Design review of a nanobody against a Microvirga PilZ domain-containing protein

The binder covers a patch of a PilZ domain-containing protein from Microvirga where a largely hydrophobic strand, carrying an arginine, lies beside loops rich in acidic side chains. The binder is a nanobody of 119 residues, numbered sequentially along the chain and not by an antibody scheme. All structures and outcomes here are computed predictions, untested by experiment.

Target sequence: MSLGLPERRSDARFATMLEGWIRDTESKACIECSVWDLSQSGVRLVISGSADVPLEFELEIPDAGATAMTRLVWTDGTHYGARFTS

Starting nanobody: QLQLVESGGGLVQAGGSLRLSCTASGRNLVFGWFRQGPGKEREFVALIGDDGSTIYYADSVKGRFTISRDNAKNTLYLQMNSLKSEDTAVYYCAASKYVSTRTSAYDYWGKGTRVTVSS

Folding the sequences together gives this model.
């Protein structure tokens, strides 16, 4: 799935404040997040408050008109790095 | 049903090391270590995703403990170095569908293995 961004680089950053929604594929629950870094292959998400984040989820970014299947790769407790799996 | 079996607990002197093991299998799961000290609530220690890529530690153990997984053996490990008396606890292996530090997010639990760090 391409989001129209340049090819991802490990140090590339977009100062984004896009709203995102994590949809748990096994429940109807949604988790609000902020989309901080976005590339063709991945994303960094910030989640306010405590959350139980599924390892695999559907990420929706309404203002970008985008939806992608996504998998977590790393976290530091506040930020969640993830890759697209479509 | 998922079964979690811990081993490797024991008595160790402060400053020493110990390695815990947990037989743990399953797809699309987060595996975690939790501990419960005397008179305390069960608390998060570390977690790892089933493919080994998502790793997170409680601040109290960061830099001293290492979580790892051997997928060929379906075994979760906790290497505990520079042990302190405060690390004395029953250690539990657990599994969840979610990346979480909360006990309520973990649906599968082992029976625990005791670690005692002597002064």
């Amino acid at each position: 799935m391409s989001l129209g961004l340049p090819e991802r680089r490990s140090d590339a950053r977009f100062a984004t404040m896009l709203e995102g929604w994590i949809r748990d594929t096994e429940s109807k629950a949604c988790i609000e997040c902020s989309v901080w870094d976005l590339s063709q292959s991945g994303v960094r998400l910030v989640i306010s408050g405590s959350a139980d984040v599924p390892l695999e989820f559907e990420l929706e970014i309404p203002d970008a008109g985008a939806t992608a299947m996504t998998r977590l790769v790393w976290t530091d407790g506040t930020h969640y790095g993830a890759r697209f799996t479509s | 049903q998922l079964q979690l079996v811990e081993s490797g607990g024991g008595l160790v002197q402060a400053g020493g090391s110990l390695r815990l093991s947990c037989t743990a299998s399953g797809r699309n799961l987060v595996f975690g270590w939790f501990r419960q000290g005397p008179g305390k609530e069960r608390e998060f220690v570390a977690l790892i995703g089933d493919d080994g890529s998502t790793i997170y530690y409680a601040d109290s153990v960061k830099g001293r403990f290492t979580i790892s997984r051997d997928n060929a053996k379906n075994t979760l490990y906790l290497q505990m170095n520079s042990l302190k008396s405060e690390d004395t606890a029953v250690y539990y292996c657990a599994a969840s569908k979610y990346v979480s530090t909360r006990t309520s997010a973990y649906d599968y639990w082992g029976k625990g293995t005791r670690v005692t760090v002597s002064s």

At the outset, binder residues from Asp50 to Tyr56 meet the target stretch from Arg71 to Gly77. Binder residues from Lys97 to Arg102 face mainly the loops holding target Asp24, Glu26 and Asp52 to Leu55. Each step modifies the baseline, meaning the best design so far, and is judged against it.

The first step changes serine 53 to isoleucine, where the serine only grazes target Leu72, Val73 and Trp74. The substitution is predicted to reduce affinity and is dropped. Ile53 rests against target Val73, but neighbouring binder Thr54 loses its backbone-to-backbone hydrogen bond to that residue, which may cost more than the added contact returns.

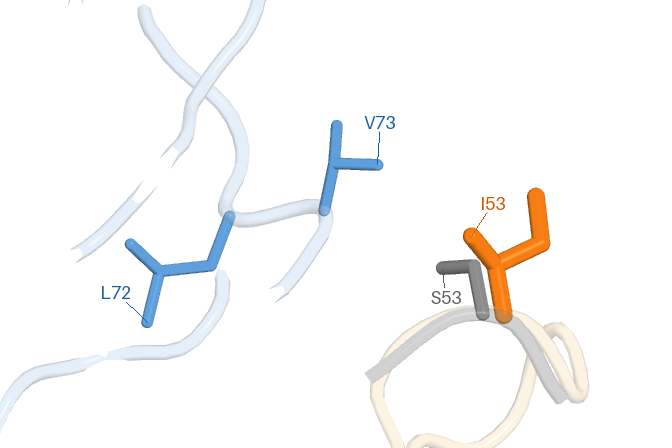
Serine 53 to isoleucine, with the old side chain in gray, the new one in orange, and target Leu72 and Val73 in blue. Throughout, dashed lines are the polar contacts of just the one model drawn; the text goes by what most predictions agree on, which may be fewer bonds.

The second step combines serine 53 to tryptophan, lysine 97 to arginine and arginine 102 to serine. Ser53 skims the target strand, while Lys97 and Arg102 form salt bridges with target Glu26 and Asp52 respectively. The predicted verdict is an impaired binder, and the baseline stands. The variant cannot be placed reliably on the target, so the loss of charge at position 102 is only one possible cause.

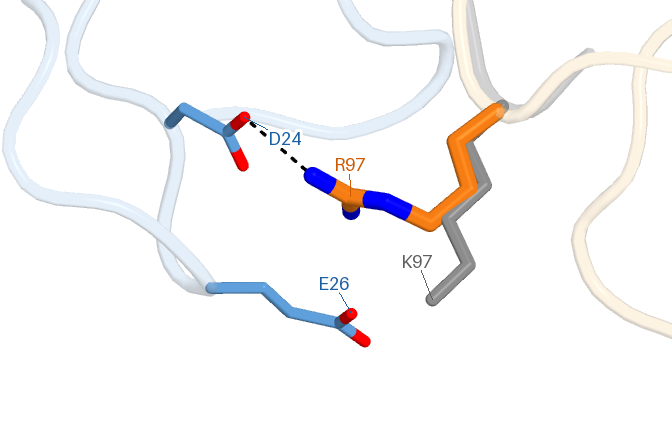
Lysine 97 to arginine, beside target Asp24 and Glu26.

The third step makes aspartate 51 to serine, arginine 102 to leucine and alanine 105 to valine. Binder Asp51 pairs with target Arg71, and Arg102 with target Asp52, which Ala105 brushes. Judged against the baseline, the set confers greatly diminished predicted binding and is discarded. No dependable complex emerges. Removing charged partners from both regions is a plausible cause, though the substitutions cannot be separated.

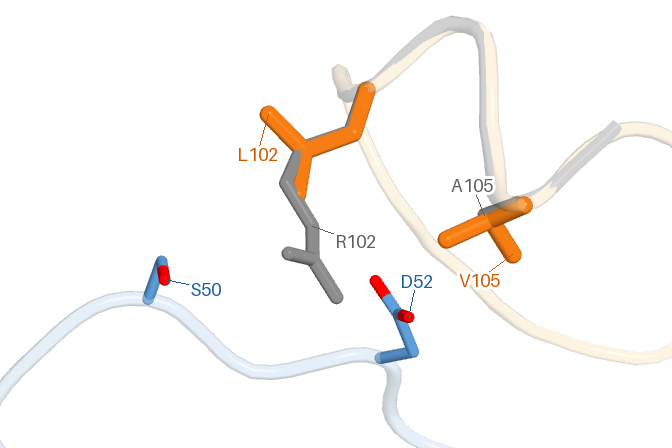
Arginine 102 to leucine and alanine 105 to valine, overlaid on the earlier design's pose near target Ser50 and Asp52.

The fourth step changes leucine 29 to tyrosine, replacing a side chain in marginal contact with target Leu55. The computed verdict is improved binding, and Tyr29 joins the baseline. The tyrosine has no lasting contact with the target. Elsewhere, binder Asp50 now rests on target Leu55 and binder Arg102 on target Ser50, while binder Thr54 loses a hydrogen bond to the backbone of target Leu72. The benefit therefore seems indirect, perhaps through a shift in how the binding loops sit.

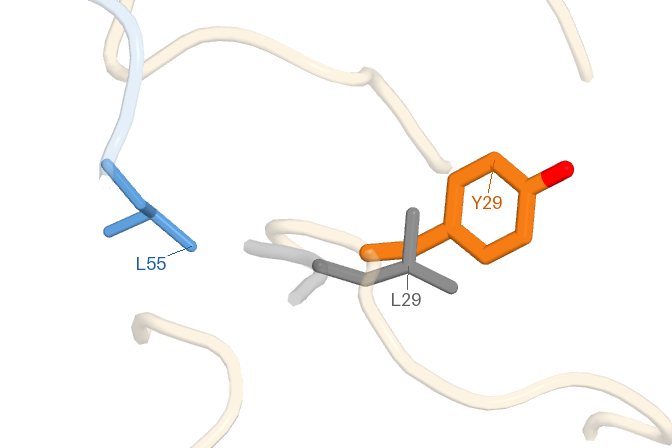
Leucine 29 to tyrosine, with target Leu55.

The fifth step brings together valine 30 to tyrosine, tyrosine 56 to asparagine and lysine 97 to valine. Val30 sits against target Leu55 and Tyr56 covers target Thr75, Asp76 and Gly77, while Lys97 in this baseline only skims target Glu26, Pro54 and Leu55. Modelled binding shows a large loss, and none of the substitutions is kept. The new contacts are uncertain, but crowding at position 30, the missing ring at 56 and the missing charge at 97 could each contribute.

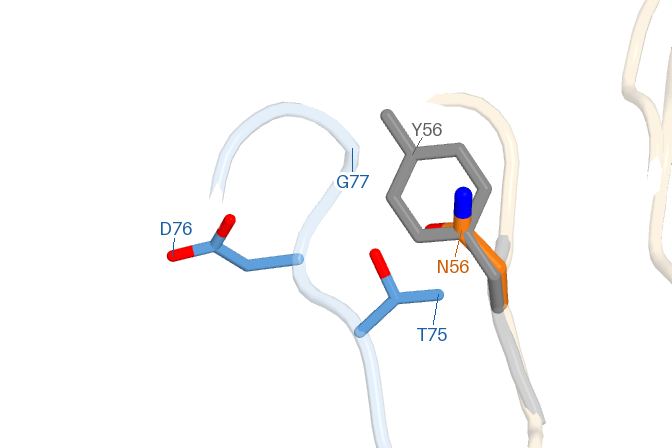
Tyrosine 56 to asparagine, overlaid on the earlier design's pose beside target Thr75, Asp76 and Gly77.

The sixth step changes threonine 103 to isoleucine, at a position with no consistent target contact. This is expected to leave the binder about equally potent, so the threonine stays. Ile103 does not engage the target either, which probably explains the tolerance.

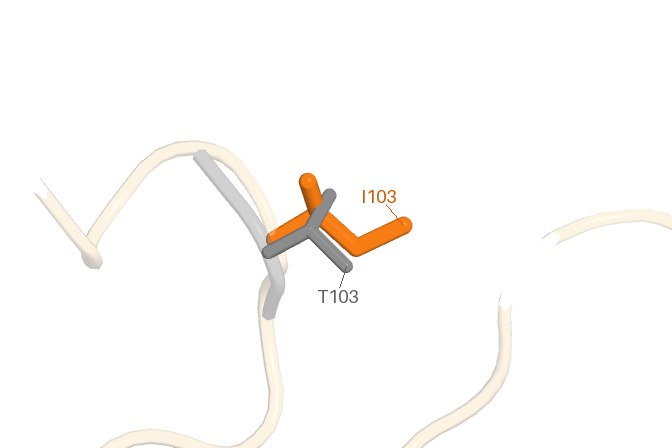
Threonine 103 to isoleucine, with no target residue near enough to draw.

The seventh step makes aspartate 50 to glutamate, lysine 97 to histidine and serine 100 to threonine. Binder Asp50 touches target Leu55 and pairs with target Arg71, Lys97 lightly meets the target loops, and Ser100 hydrogen bonds to target Asp52. Compared with the baseline, the set is predicted to reduce affinity sharply and is dropped. It yields no trustworthy binding geometry. Even modest changes in length or branching may misalign polar partners, but no single substitution can be blamed.

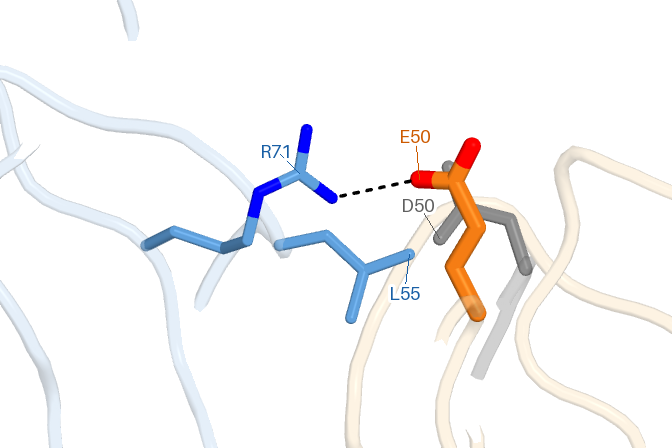
Aspartate 50 to glutamate, with target Leu55 and Arg71.

The eighth step changes only arginine 102 to tyrosine. The arginine lies against target Ser50 and forms a salt bridge with target Asp52. The prediction is a severely impaired binder, so Arg102 stays. Although the variant has no reliable placement, the loss belongs to this one position. A neutral ring cannot supply the charge that complements target Asp52, which suggests that the salt bridge is an anchor.

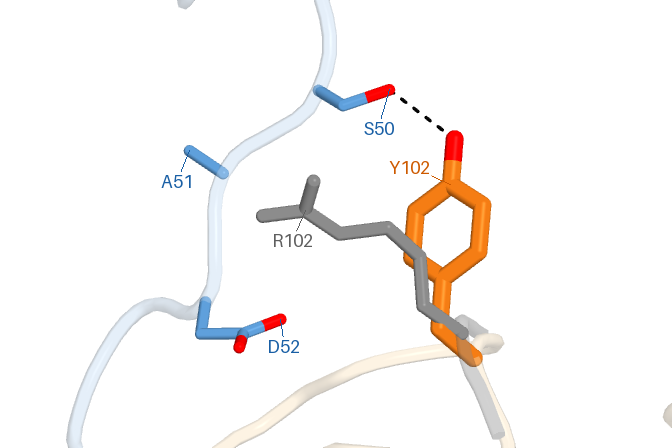
Arginine 102 to tyrosine, near target Ser50, Ala51 and Asp52.

The ninth step returns tyrosine 29 to leucine and adds serine 53 to aspartate and alanine 105 to serine. Tyr29 has no stable target contact, Ser53 grazes target Leu72 and Val73, and Ala105 grazes target Asp52. Against the baseline, the combination confers much weaker predicted binding and is set aside. Its interface is unresolved. The reversion undoes an earlier gain, and a carboxylate may suit the hydrophobic strand poorly, but each substitution's share is unknown.

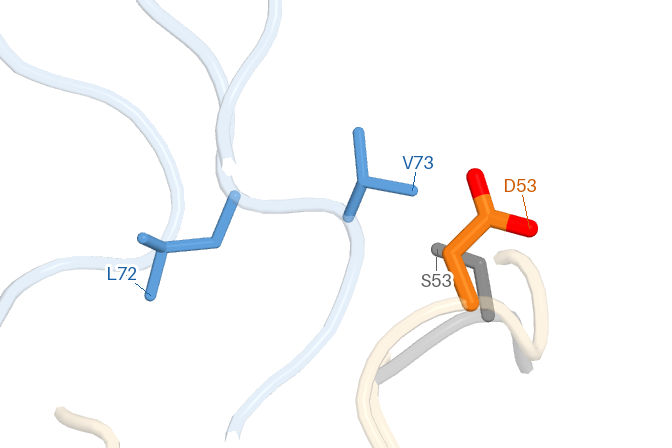
Serine 53 to aspartate, beside target Leu72 and Val73.

The tenth step combines serine 53 to isoleucine, threonine 54 to valine and threonine 103 to isoleucine. Ser53 brushes target Leu72 and Val73, Thr54 hydrogen bonds to the backbone of target Val73 through both side chain and backbone, and Thr103 has no regular partner. The computed verdict is improved binding, and all three enter the baseline.

Binder Ile53 now presses on target Val73, and binder Val54 on target Leu72 and Val73, while Ile103 remains unengaged. Hydrophobic contact appears to replace hydrogen bonding along the strand. Ile53 alone is unfavorable in the starting design, where it disturbs Thr54, so it may need a nonpolar neighbour. That remains an inference, since Val54 is not tested alone and the baseline has also acquired Tyr29.

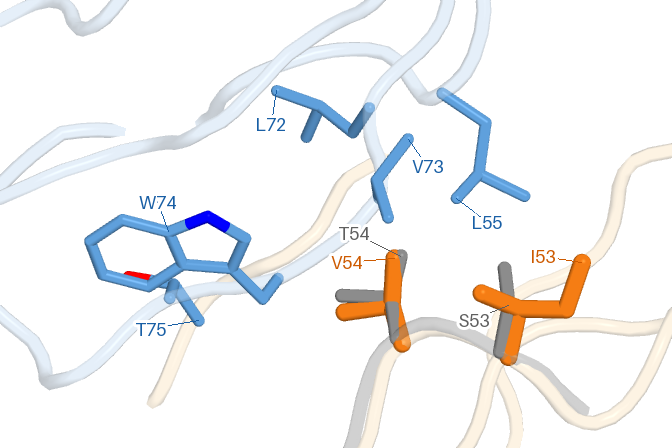
Threonine 54 to valine and serine 53 to isoleucine, with target Leu55, Leu72, Val73, Trp74 and Thr75.

The eleventh step changes serine 100 to valine, where the serine both touches and hydrogen bonds to target Asp52. The result for modelled binding is a large loss relative to the baseline, and the serine is retained. Val100 still touches target Asp52 but has no hydroxyl to offer it, and binder Arg102 loses contact with target Ser50. The likely penalty is a carboxylate covered by a nonpolar group and deprived of a hydrogen bond.

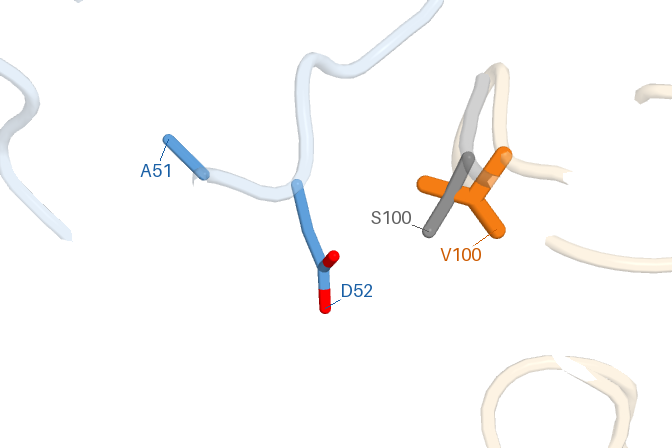
Serine 100 to valine, beside target Ala51 and Asp52.

The twelfth step changes aspartate 107 to serine, at a site with no persistent target contact. The variant is expected to be about as potent as the baseline and is not adopted. Ser107 also finds no target partner, so this charge appears to matter little to the interface.

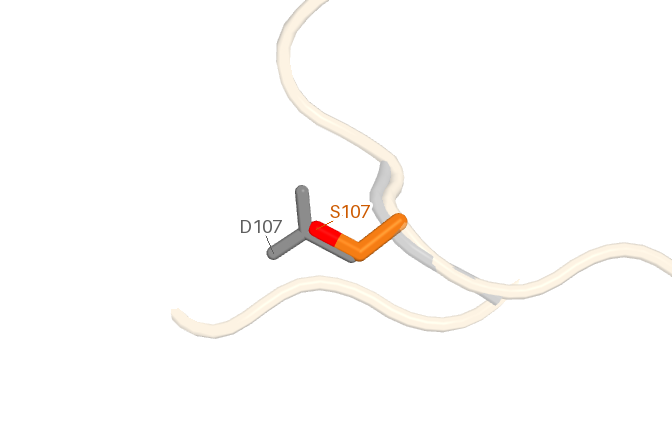
Aspartate 107 to serine, with no target residue close enough to show.

The thirteenth step changes tyrosine 56 to histidine, exchanging the ring that lies over target Thr75, Asp76 and Gly77. The substitution is predicted to roughly preserve affinity, and Tyr56 stays. His56 covers the same residues, suggesting that a smaller flat ring can serve this surface.

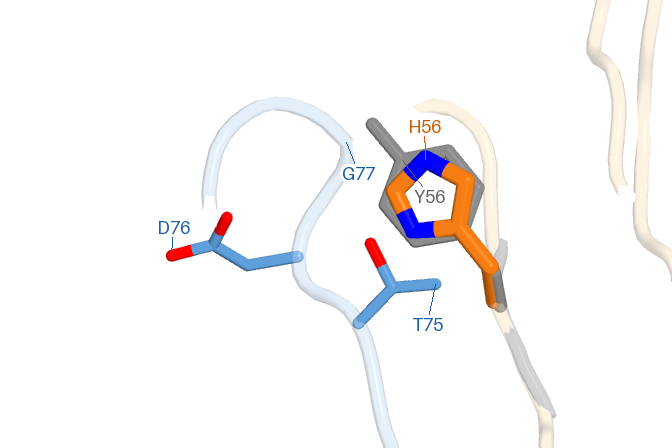
Tyrosine 56 to histidine, with target Thr75, Asp76 and Gly77.

The fourteenth step makes asparagine 28 to phenylalanine, valine 54 to alanine and arginine 102 to aspartate. Asn28 has no firm target contact, binder Val54 rests on target Leu72 and Val73, and Arg102 engages target Ser50 and Asp52. The predicted verdict is a greatly impaired binder, leaving the baseline unchanged. No credible bound arrangement is found. Repulsion between Asp102 and target Asp52 would fit the other losses at that position, although reduced hydrophobic contact at 54 or the new ring at 28 may also matter.

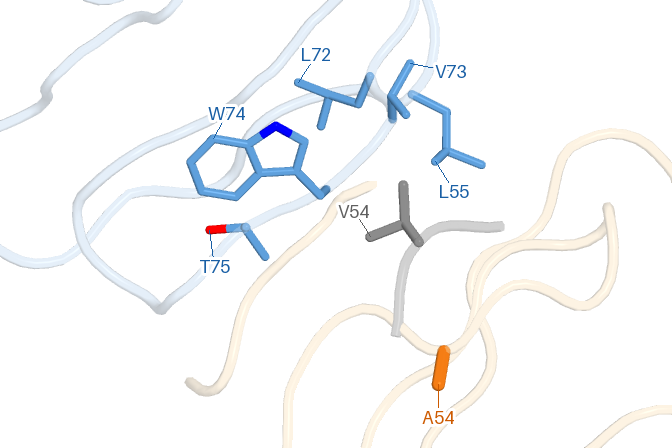
Valine 54 to alanine, overlaid on the earlier design's pose with target Leu55, Leu72, Val73, Trp74 and Thr75.

The fifteenth step changes phenylalanine 31 to methionine, where the ring makes no sustained contact with the target. Judged against the baseline, the substitution confers improved predicted binding and is carried forward. Met31 makes no such contact either, so the contacts do not explain the gain. A more flexible side chain might help the nanobody's own loops settle.

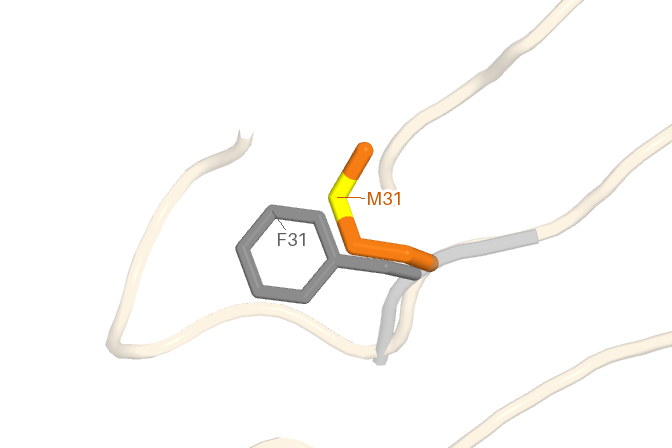
Phenylalanine 31 to methionine, with no target residue within drawing range.

The sixteenth step changes tyrosine 56 to phenylalanine, removing the hydroxyl from the ring over target Thr75, Asp76 and Gly77. The computed verdict is essentially unchanged binding, and the tyrosine is kept. Phe56 makes the same contacts. Together with the histidine result, this suggests that the ring matters more than the hydroxyl.

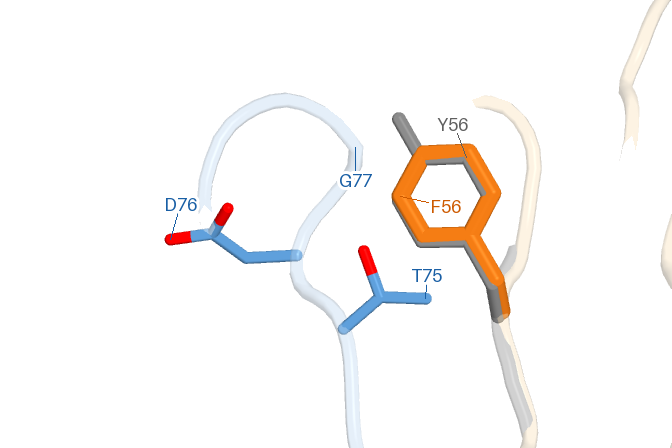
Tyrosine 56 to phenylalanine, with target Thr75, Asp76 and Gly77.

The best design overall is the baseline from the fifteenth step. It carries leucine 29 to tyrosine, phenylalanine 31 to methionine, serine 53 to isoleucine, threonine 54 to valine and threonine 103 to isoleucine. It is predicted to bind far better than the starting nanobody, and its interface is modelled with confidence.

Final nanobody: QLQLVESGGGLVQAGGSLRLSCTASGRNYVMGWFRQGPGKEREFVALIGDDGIVIYYADSVKGRFTISRDNAKNTLYLQMNSLKSEDTAVYYCAASKYVSTRISAYDYWGKGTRVTVSS

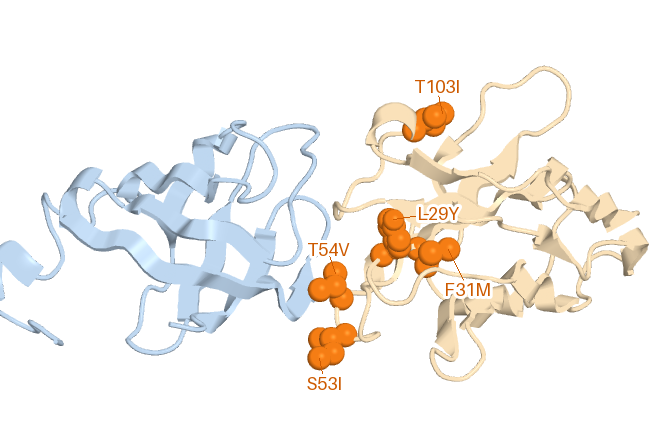
The whole final complex, with the target in pale blue, the binder in pale orange, and side chains that differ from the start as orange spheres.

The predictions most clearly favor polar partners for target Asp52, namely a positively charged arginine at binder position 102 and a small hydrogen bond donor, serine, at 100. The favored design also keeps binder Asp50 and Asp51 paired with target Arg71, binder Lys97 with target Glu26, and binder Val30 and Ala105 against target Leu55 and Asp52 respectively, though these positions are varied only in combinations. Binder Tyr98 hydrogen bonds to target Asp24, and binder Val99 pairs its backbone with target Val53. Both look central, but neither is varied.

Along target Leu72 and Val73, the predictions favor branched hydrophobic residues at binder positions 53 and 54 together. Position 56 accepts tyrosine, histidine or phenylalanine as a flat cover for target Thr75 to Gly77. Binder Tyr29 and Met31 are favored despite lacking stable target contacts, while positions 103 and 107 tolerate the substitutions tried. The predictions argue against removing or reversing the charge at 102, replacing the hydroxyl at 100 with a nonpolar group, enlarging 53 while threonine remains at 54, and altering several polar contacts at once.